Substitutions in a minibinder designed against a DUF1579 domain-containing protein

The starting design was a 66-residue minibinder that laid three helices and a loop against a DUF1579 domain-containing protein, or possibly one domain of it, from unclassified candidate division Zixibacteria. All structures and binding effects were computed from models, and none was measured.

Target sequence: MLTVTLILADQNKDKKEQEGMLMEMPKPGPELKRLDFFVGNWTADVTMYPNEFMPGGKSKGKESMKWELDGMFISMDYQDQPGEEKKMPAYKGKGFMTYDMQKKTYRSWWMDNWGSASESVGGWPDDKTLVLSHQGEFMGKKFHEKFVYQILDQNKFHFQIEHSPDGKEFKKVMEATYTREK

Starting binder sequence: MKDLTVFEFRDILLPLYEKFFNTDDPEEKKKIKKEIKEVAREMYKEYGTTHAPYSLQIPFSLMEAD

The two are predicted to dock like this:
Amino acid sequence: MLTVTLILADQNKDKKEQEGMLMEMPKPGPELKRLDFFVGNWTADVTMYPNEFMPGGKSKGKESMKWELDGMFISMDYQDQPGEEKKMPAYKGKGFMTYDMQKKTYRSWWMDNWGSASESVGGWPDDKTLVLSHQGEFMGKKFHEKFVYQILDQNKFHFQIEHSPDGKEFKKVMEATYTREK
Amino acid sequence: MKDLTVFEFRDILLPLYEKFFNTDDPEEKKKIKKEIKEVAREMYKEYGTTHAPYSLQIPFSLMEAD
């Protein structure tokens, strides 16, 4: 009697575990849902800071950010609006951002039409500021990047890229004000 | 000359970056940096580069810190 009962209970447990595994899908958590602010279509007013090699300048771009993969990622699709007097191919970039629940960090990827690719990780140092960081090497030289998104209001955020050779002092190399389109 | 693509500018710059980072001679670094500045100026003059792509911004920042 007890042996049969234990066998039946064990069989029922196995079925429930198999059904749970077959029906279980990851769901977006609160950290991923915080990215909802960025979803939409944006105009970027860009400032490139001058450096020893280039004078800098101002330009405009457009970025579309959308939920992808059942709400598990946002996609980012950026394109510069070239000036009328220049024959430059527009800068284009594409990326994705998510929250990695196993590592408990935000992750992003960016790729562009210059053939560049990078991966960054980070989080929210305060309620309005998302910071993603990348550490890498270029021809044997270490470098550090920060990508800073600062929410200004429901329809605006500020973005900036900062560089550091040693991770201690960062210099701003570009910034943009993003304004939401309707 | 005005028909160079962004990839062609990158292909000109990459070997110059390699030379710069592989020499310790300050006078040679200065000469290579000047050559890089001239290529970058031509790229800006031709195209009004408003975004330095990721592959160009990193070496510029690294060379300024050197």

Binder helix 1 rested on target Trp114, Phe138 and Met139, and helix 2 ran along the target loop from Glu52 to Pro55. In the binder loop that followed, His51 hydrogen-bonded to target Asp80. Helix 3 lay between target Phe53 and the strands bearing Phe143, Glu145 and His163.

The predicted affinity of the p.Ala52Val mutant stayed level with that of the starting design. In the binder loop, alanine had only grazed target Met48, and valine merely brushed Met48 and Met54. The extra methyl groups apparently found little to fill, and the substitution was not kept.

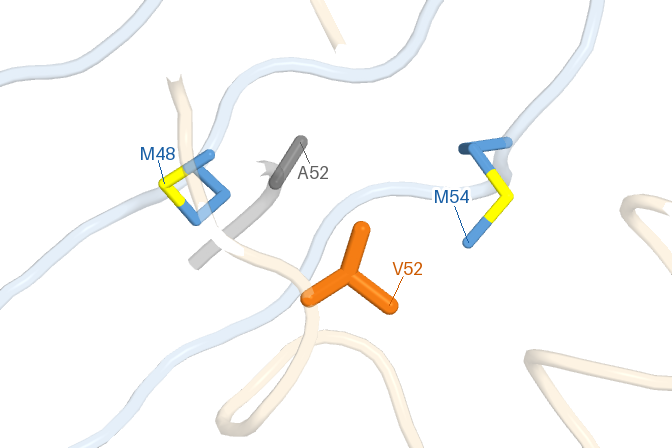
Binder p.Ala52Val beside target Met48 and Met54, with the old side chain gray, the new one orange and target residues blue. These views use one predicted model apiece and draw its polar contacts as dashes; only those that persist from model to model count as bonds in the text.

Following p.Thr50Asp, the modelled complex was about as stable as before. Threonine at this loop position had leaned against target Ser59, whereas aspartate hydrogen-bonded to it through the binder backbone. Such a bond requires no particular side chain, which may explain why the added charge brought no advantage.

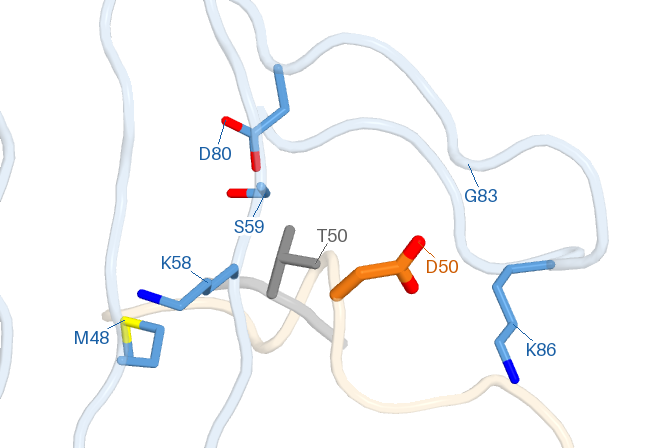
Binder p.Thr50Asp near target Lys58, Ser59, Asp80 and Lys86.

The p.Tyr44Leu mutant was predicted to match the starting design as a binder. Leucine, in helix 2, covered target Met54 and Pro55 as tyrosine had, suggesting that a smaller nonpolar group could stand in for the phenol on this greasy loop. Tyrosine was retained.

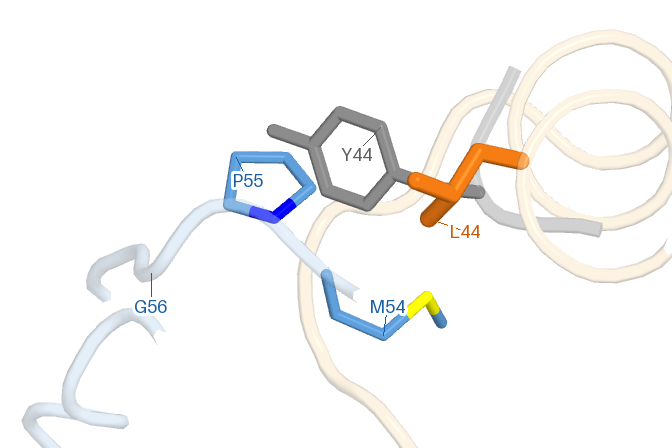
Binder p.Tyr44Leu with target Met54, Pro55 and Gly56.

With p.Phe21Tyr, computed binding came out weaker than for the starting design. Both rings, projecting from helix 1, lay against target Phe138, Met139 and Lys141, although binder Leu62 lost its hold on Phe138 in the mutant. The added hydroxyl gained no hydrogen bond to the target and may have been costly to place against a largely nonpolar patch. Phenylalanine stayed.

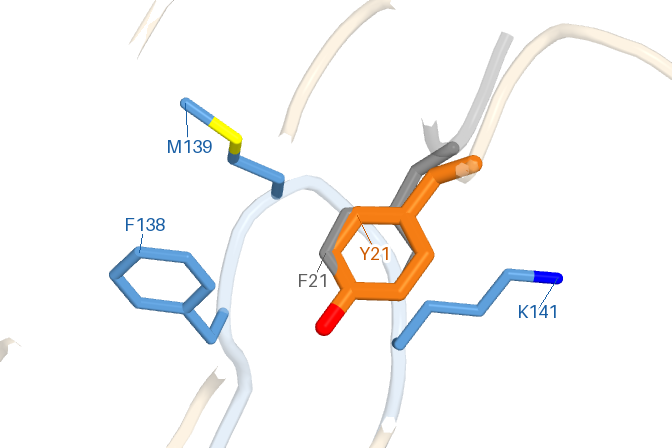
Binder p.Phe21Tyr with target Phe138, Met139 and Lys141.

For p.Tyr44Met, the binding prediction was parity with the starting design. The flexible methionine kept tyrosine's contacts with target Met54 and Pro55. Binder Thr50 gained hydrogen bonding to target Gly56, while binder Lys45 lost its backbone bond to target Lys86. The changes seemed to cancel, and methionine was not adopted.

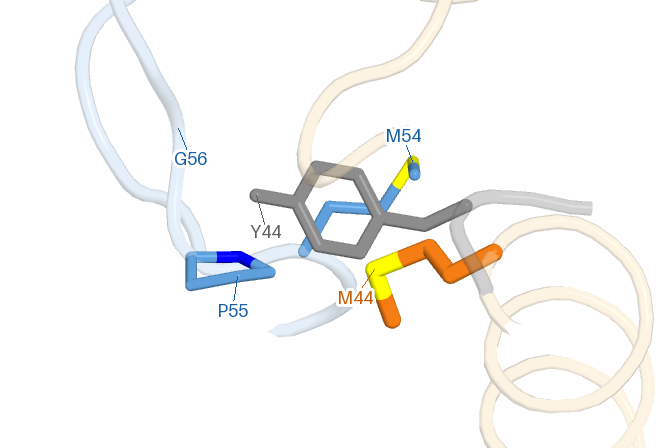
Binder p.Tyr44Met with target Met54, Pro55 and Gly56.

Introducing p.Met43Gln left predicted binding about the same. Methionine in helix 2 had touched target Met54, whereas the polar glutamine found no lasting partner. Binder Ala40 shifted from target Phe53 to Met54, perhaps compensating. Position 43 appeared to contribute little, and the starting design remained the best design so far.

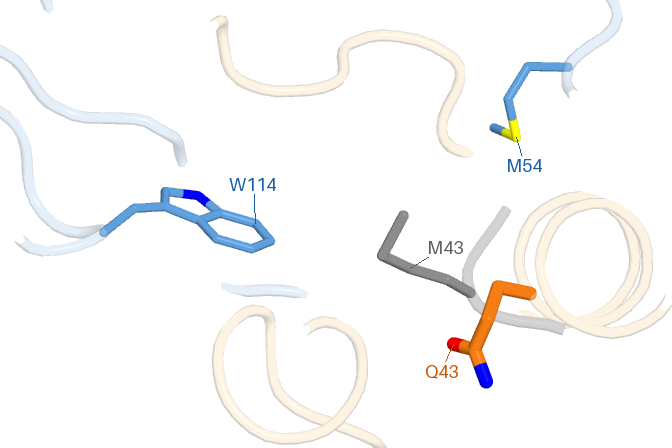
Binder p.Met43Gln near target Met54 and Trp114.

The predicted affinity of the p.Tyr54Arg mutant rose above that of the starting design. Tyrosine, at the beginning of helix 3, had lain against target Phe143 and Glu145 and hydrogen-bonded to the latter. Arginine formed a salt bridge with Glu145, hydrogen-bonded to target Ser118 and packed against target Phe147 and Ile161. Its long hydrocarbon stem and positive tip probably suited strands that mixed nonpolar side chains with an acid. This mutant became the best design so far.

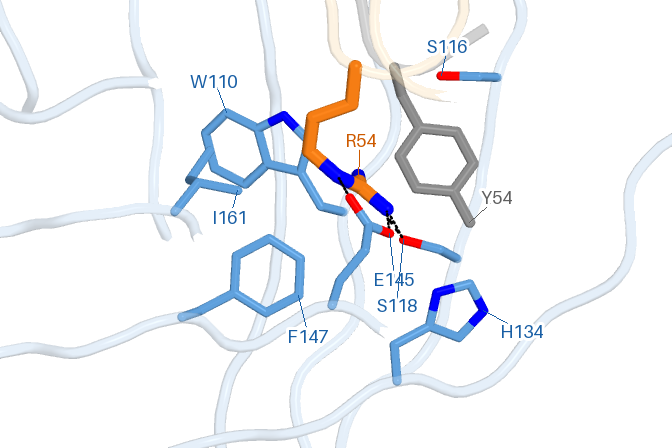
Binder p.Tyr54Arg among target Ser118, Glu145, Phe147 and Ile161.

Following p.Tyr44Phe, made on the Arg54 design, the modelled complex was more stable. Phenylalanine kept the contacts with target Met54 and Pro55, and binder Thr49 also settled against Pro55. Since leucine and methionine had only equalled tyrosine, albeit in the earlier background, the benefit plausibly came from keeping the ring while shedding its hydroxyl. The substitution was carried forward.

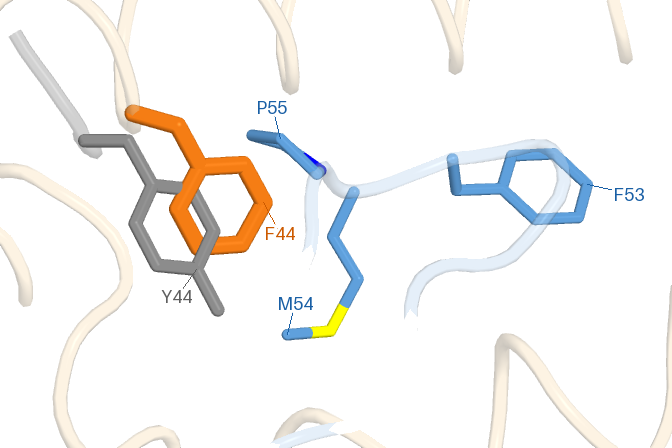
Binder p.Tyr44Phe with target Phe53, Met54 and Pro55.

The p.Pro59Gly mutant was predicted to be a far poorer binder than the best design so far. Proline in helix 3 had pressed against target Phe138, which glycine scarcely reached. Binder Leu14 and Ile58 picked up contact with that ring, but Arg54 left target Phe147 and His51 lost a hydrogen bond to target Tyr78. Glycine probably both removed nonpolar surface and loosened the helix, and it was rejected.

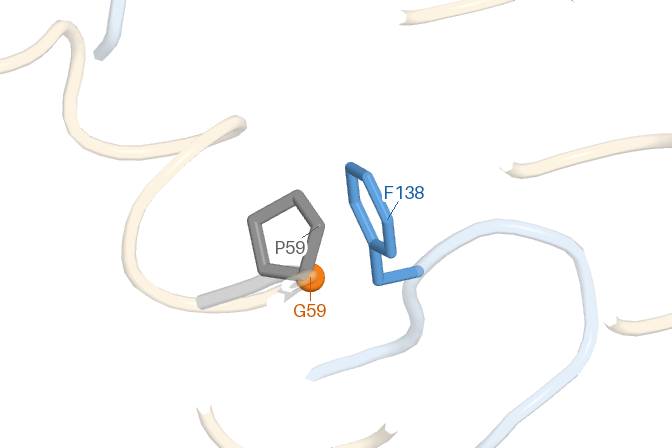
Binder p.Pro59Gly beside target Phe138.

With p.Thr49Ser + p.Thr50Gly + p.Gln57Val, computed binding came out stronger than for the best design so far. In the binder loop, Ser49 preserved threonine's packing on target Met54 and Pro55 and its hydrogen bond to the Gly56 backbone, but not that to Pro55. Gly50 kept the backbone bond to target Ser59 and gave up contact with target Lys86. In helix 3, glutamine had only skimmed target Met48, Met54, His163 and Val173, whereas valine packed against Met54. A nonpolar side chain may have suited that setting, and glycine may have eased the loop's turn, but no substitution was tested alone. All three were carried forward.

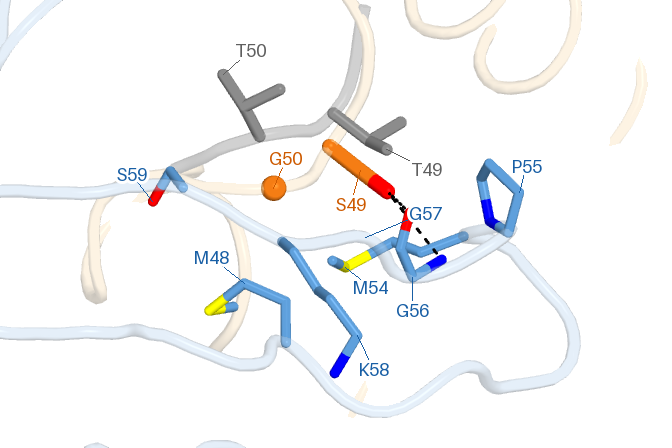
Binder p.Thr49Ser + p.Thr50Gly near target Met54, Pro55, Gly56 and Ser59.

For p.Val6Pro, the binding prediction was parity with the best design so far. Both residues touched target Met88, Pro89 and Trp114. Proline resembles valine in size and is often tolerated near the start of a helix, as here in helix 1, which may explain the neutral result. Valine was retained.

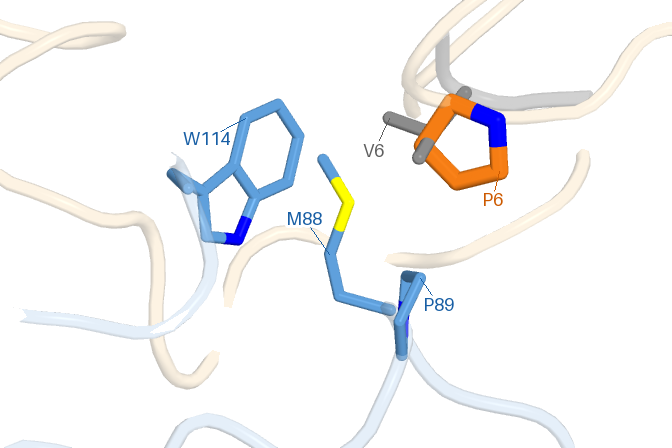
Binder p.Val6Pro with target Met88, Pro89 and Trp114.

Introducing p.Ile58Leu + p.Phe60His + p.Leu62Ile greatly weakened predicted binding. These helix 3 positions kept their partners: Leu58 met target Phe143 and additionally His163, His60 met Phe53 and Met54, and Ile62 met Phe138, Lys141 and Phe143. Binder Arg54, however, lost its hydrogen bond to target Ser118 and its packing on Phe147 and Ile161. Altered branching may have shifted the helix, and histidine is polar for so greasy a site, but the loss could not be assigned to any one substitution. None was kept.

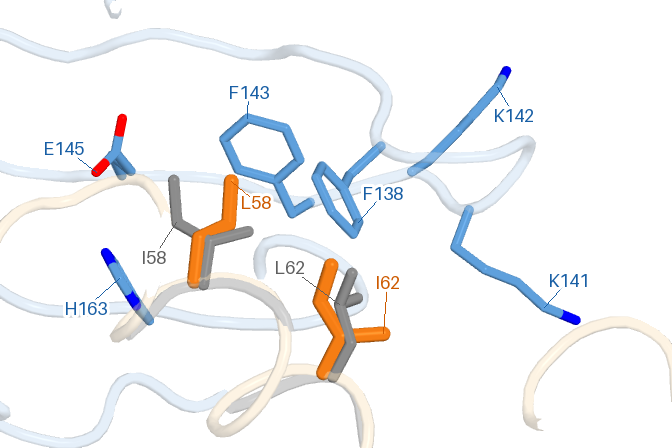
Binder p.Ile58Leu + p.Leu62Ile near target Phe138, Lys141, Phe143 and His163.

The predicted affinity of p.Pro59Gly, now made on the design carrying Ser49, Gly50 and Val57, sank far below that of the best design so far. Glycine again all but lost proline's contact with target Phe138. Binder Arg54 also parted from target Ile161, and Leu62 from target Lys141. The agreement between backgrounds suggested that proline helped seat helix 3, and it stayed.

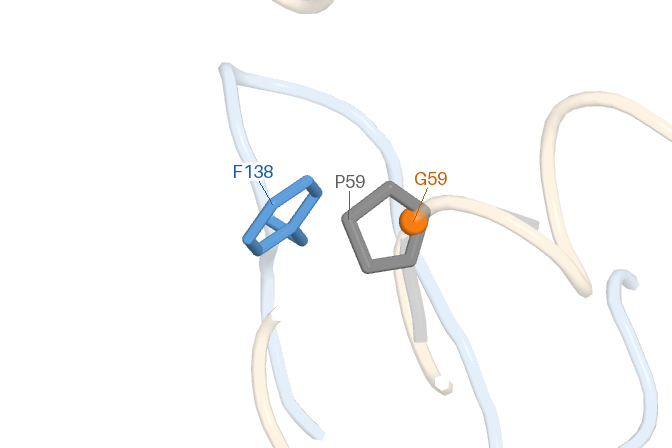
Binder p.Pro59Gly next to target Phe138.

Following p.Phe44Leu, the modelled complex was less stable. Phenylalanine by now spanned target Phe53, Met54, Pro55 and Met88, whereas leucine reached only Met54 and Pro55. Binder Gly50 also lost its backbone bond to target Ser59. Leucine had matched tyrosine earlier but apparently could not replace the broad, wholly nonpolar ring, which was retained.

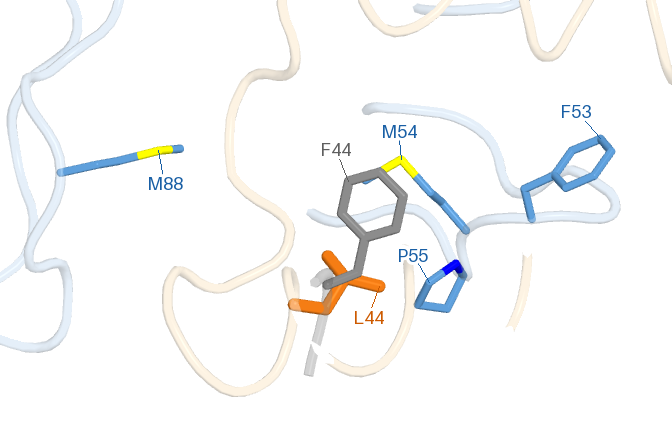
Binder p.Phe44Leu with target Phe53, Met54, Pro55 and Met88.

The p.Phe7Leu mutant was predicted to match the best design so far. Phenylalanine in helix 1 had touched target Pro89 and Trp114, and leucine kept only Trp114. An aromatic ring therefore seemed dispensable here, but the substitution offered no gain and was not adopted.

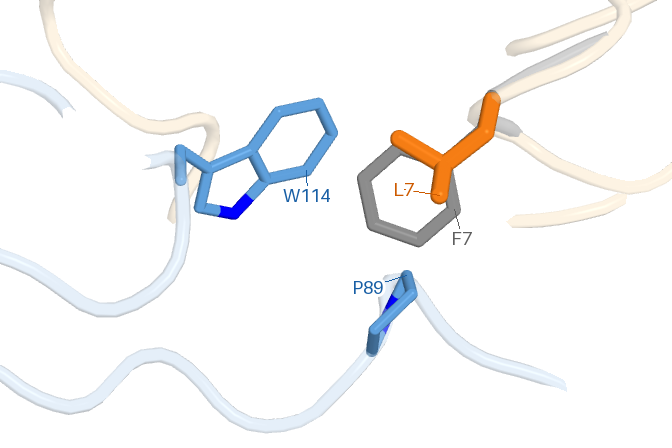
Binder p.Phe7Leu with target Pro89 and Trp114.

The best design overall carried p.Tyr44Phe + p.Thr49Ser + p.Thr50Gly + p.Tyr54Arg + p.Gln57Val. It was predicted to bind far better than the starting design, and its interface was modelled with confidence.

Final binder sequence: MKDLTVFEFRDILLPLYEKFFNTDDPEEKKKIKKEIKEVAREMFKEYGSGHAPRSLVIPFSLMEAD

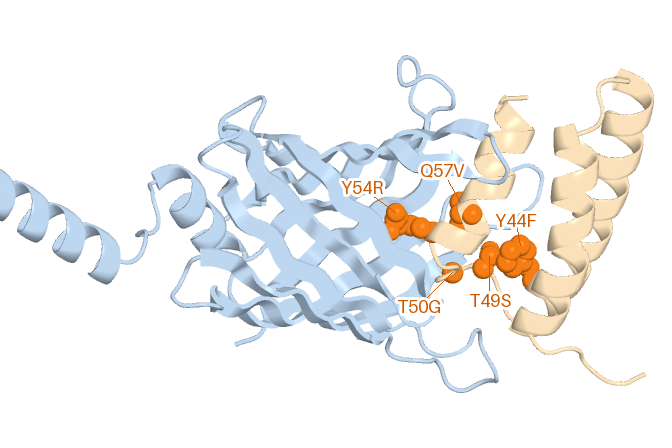
The whole final complex, with the target pale blue, the binder pale orange and side chains that differ from the start shown as orange spheres.

Taken together, the predictions favored a binder that covered two nonpolar regions of the target and met the acid Glu145 with a positive charge. Arginine at binder position 54 supplied that charge while also engaging target Ser118, Phe147 and Ile161. The target loop from Phe53 to Pro55 was best served by phenylalanine at binder position 44, accompanied by Phe60. The region around target Phe138 and Phe143 favored binder Pro59 and Phe21, with Ile58 and Leu62 alongside. Binder Ser49, Gly50 and Val57 were favored as a set, and His51 hydrogen-bonded to target Tyr78 and Asp80 but was never varied.

Binder positions 6, 7, 43 and 52 tolerated the replacements tried. The predictions argued against a ring hydroxyl at position 21 or 44, against shrinking Phe44 to leucine, and most strongly against glycine at position 59 or the combination of Leu58, His60 and Ile62.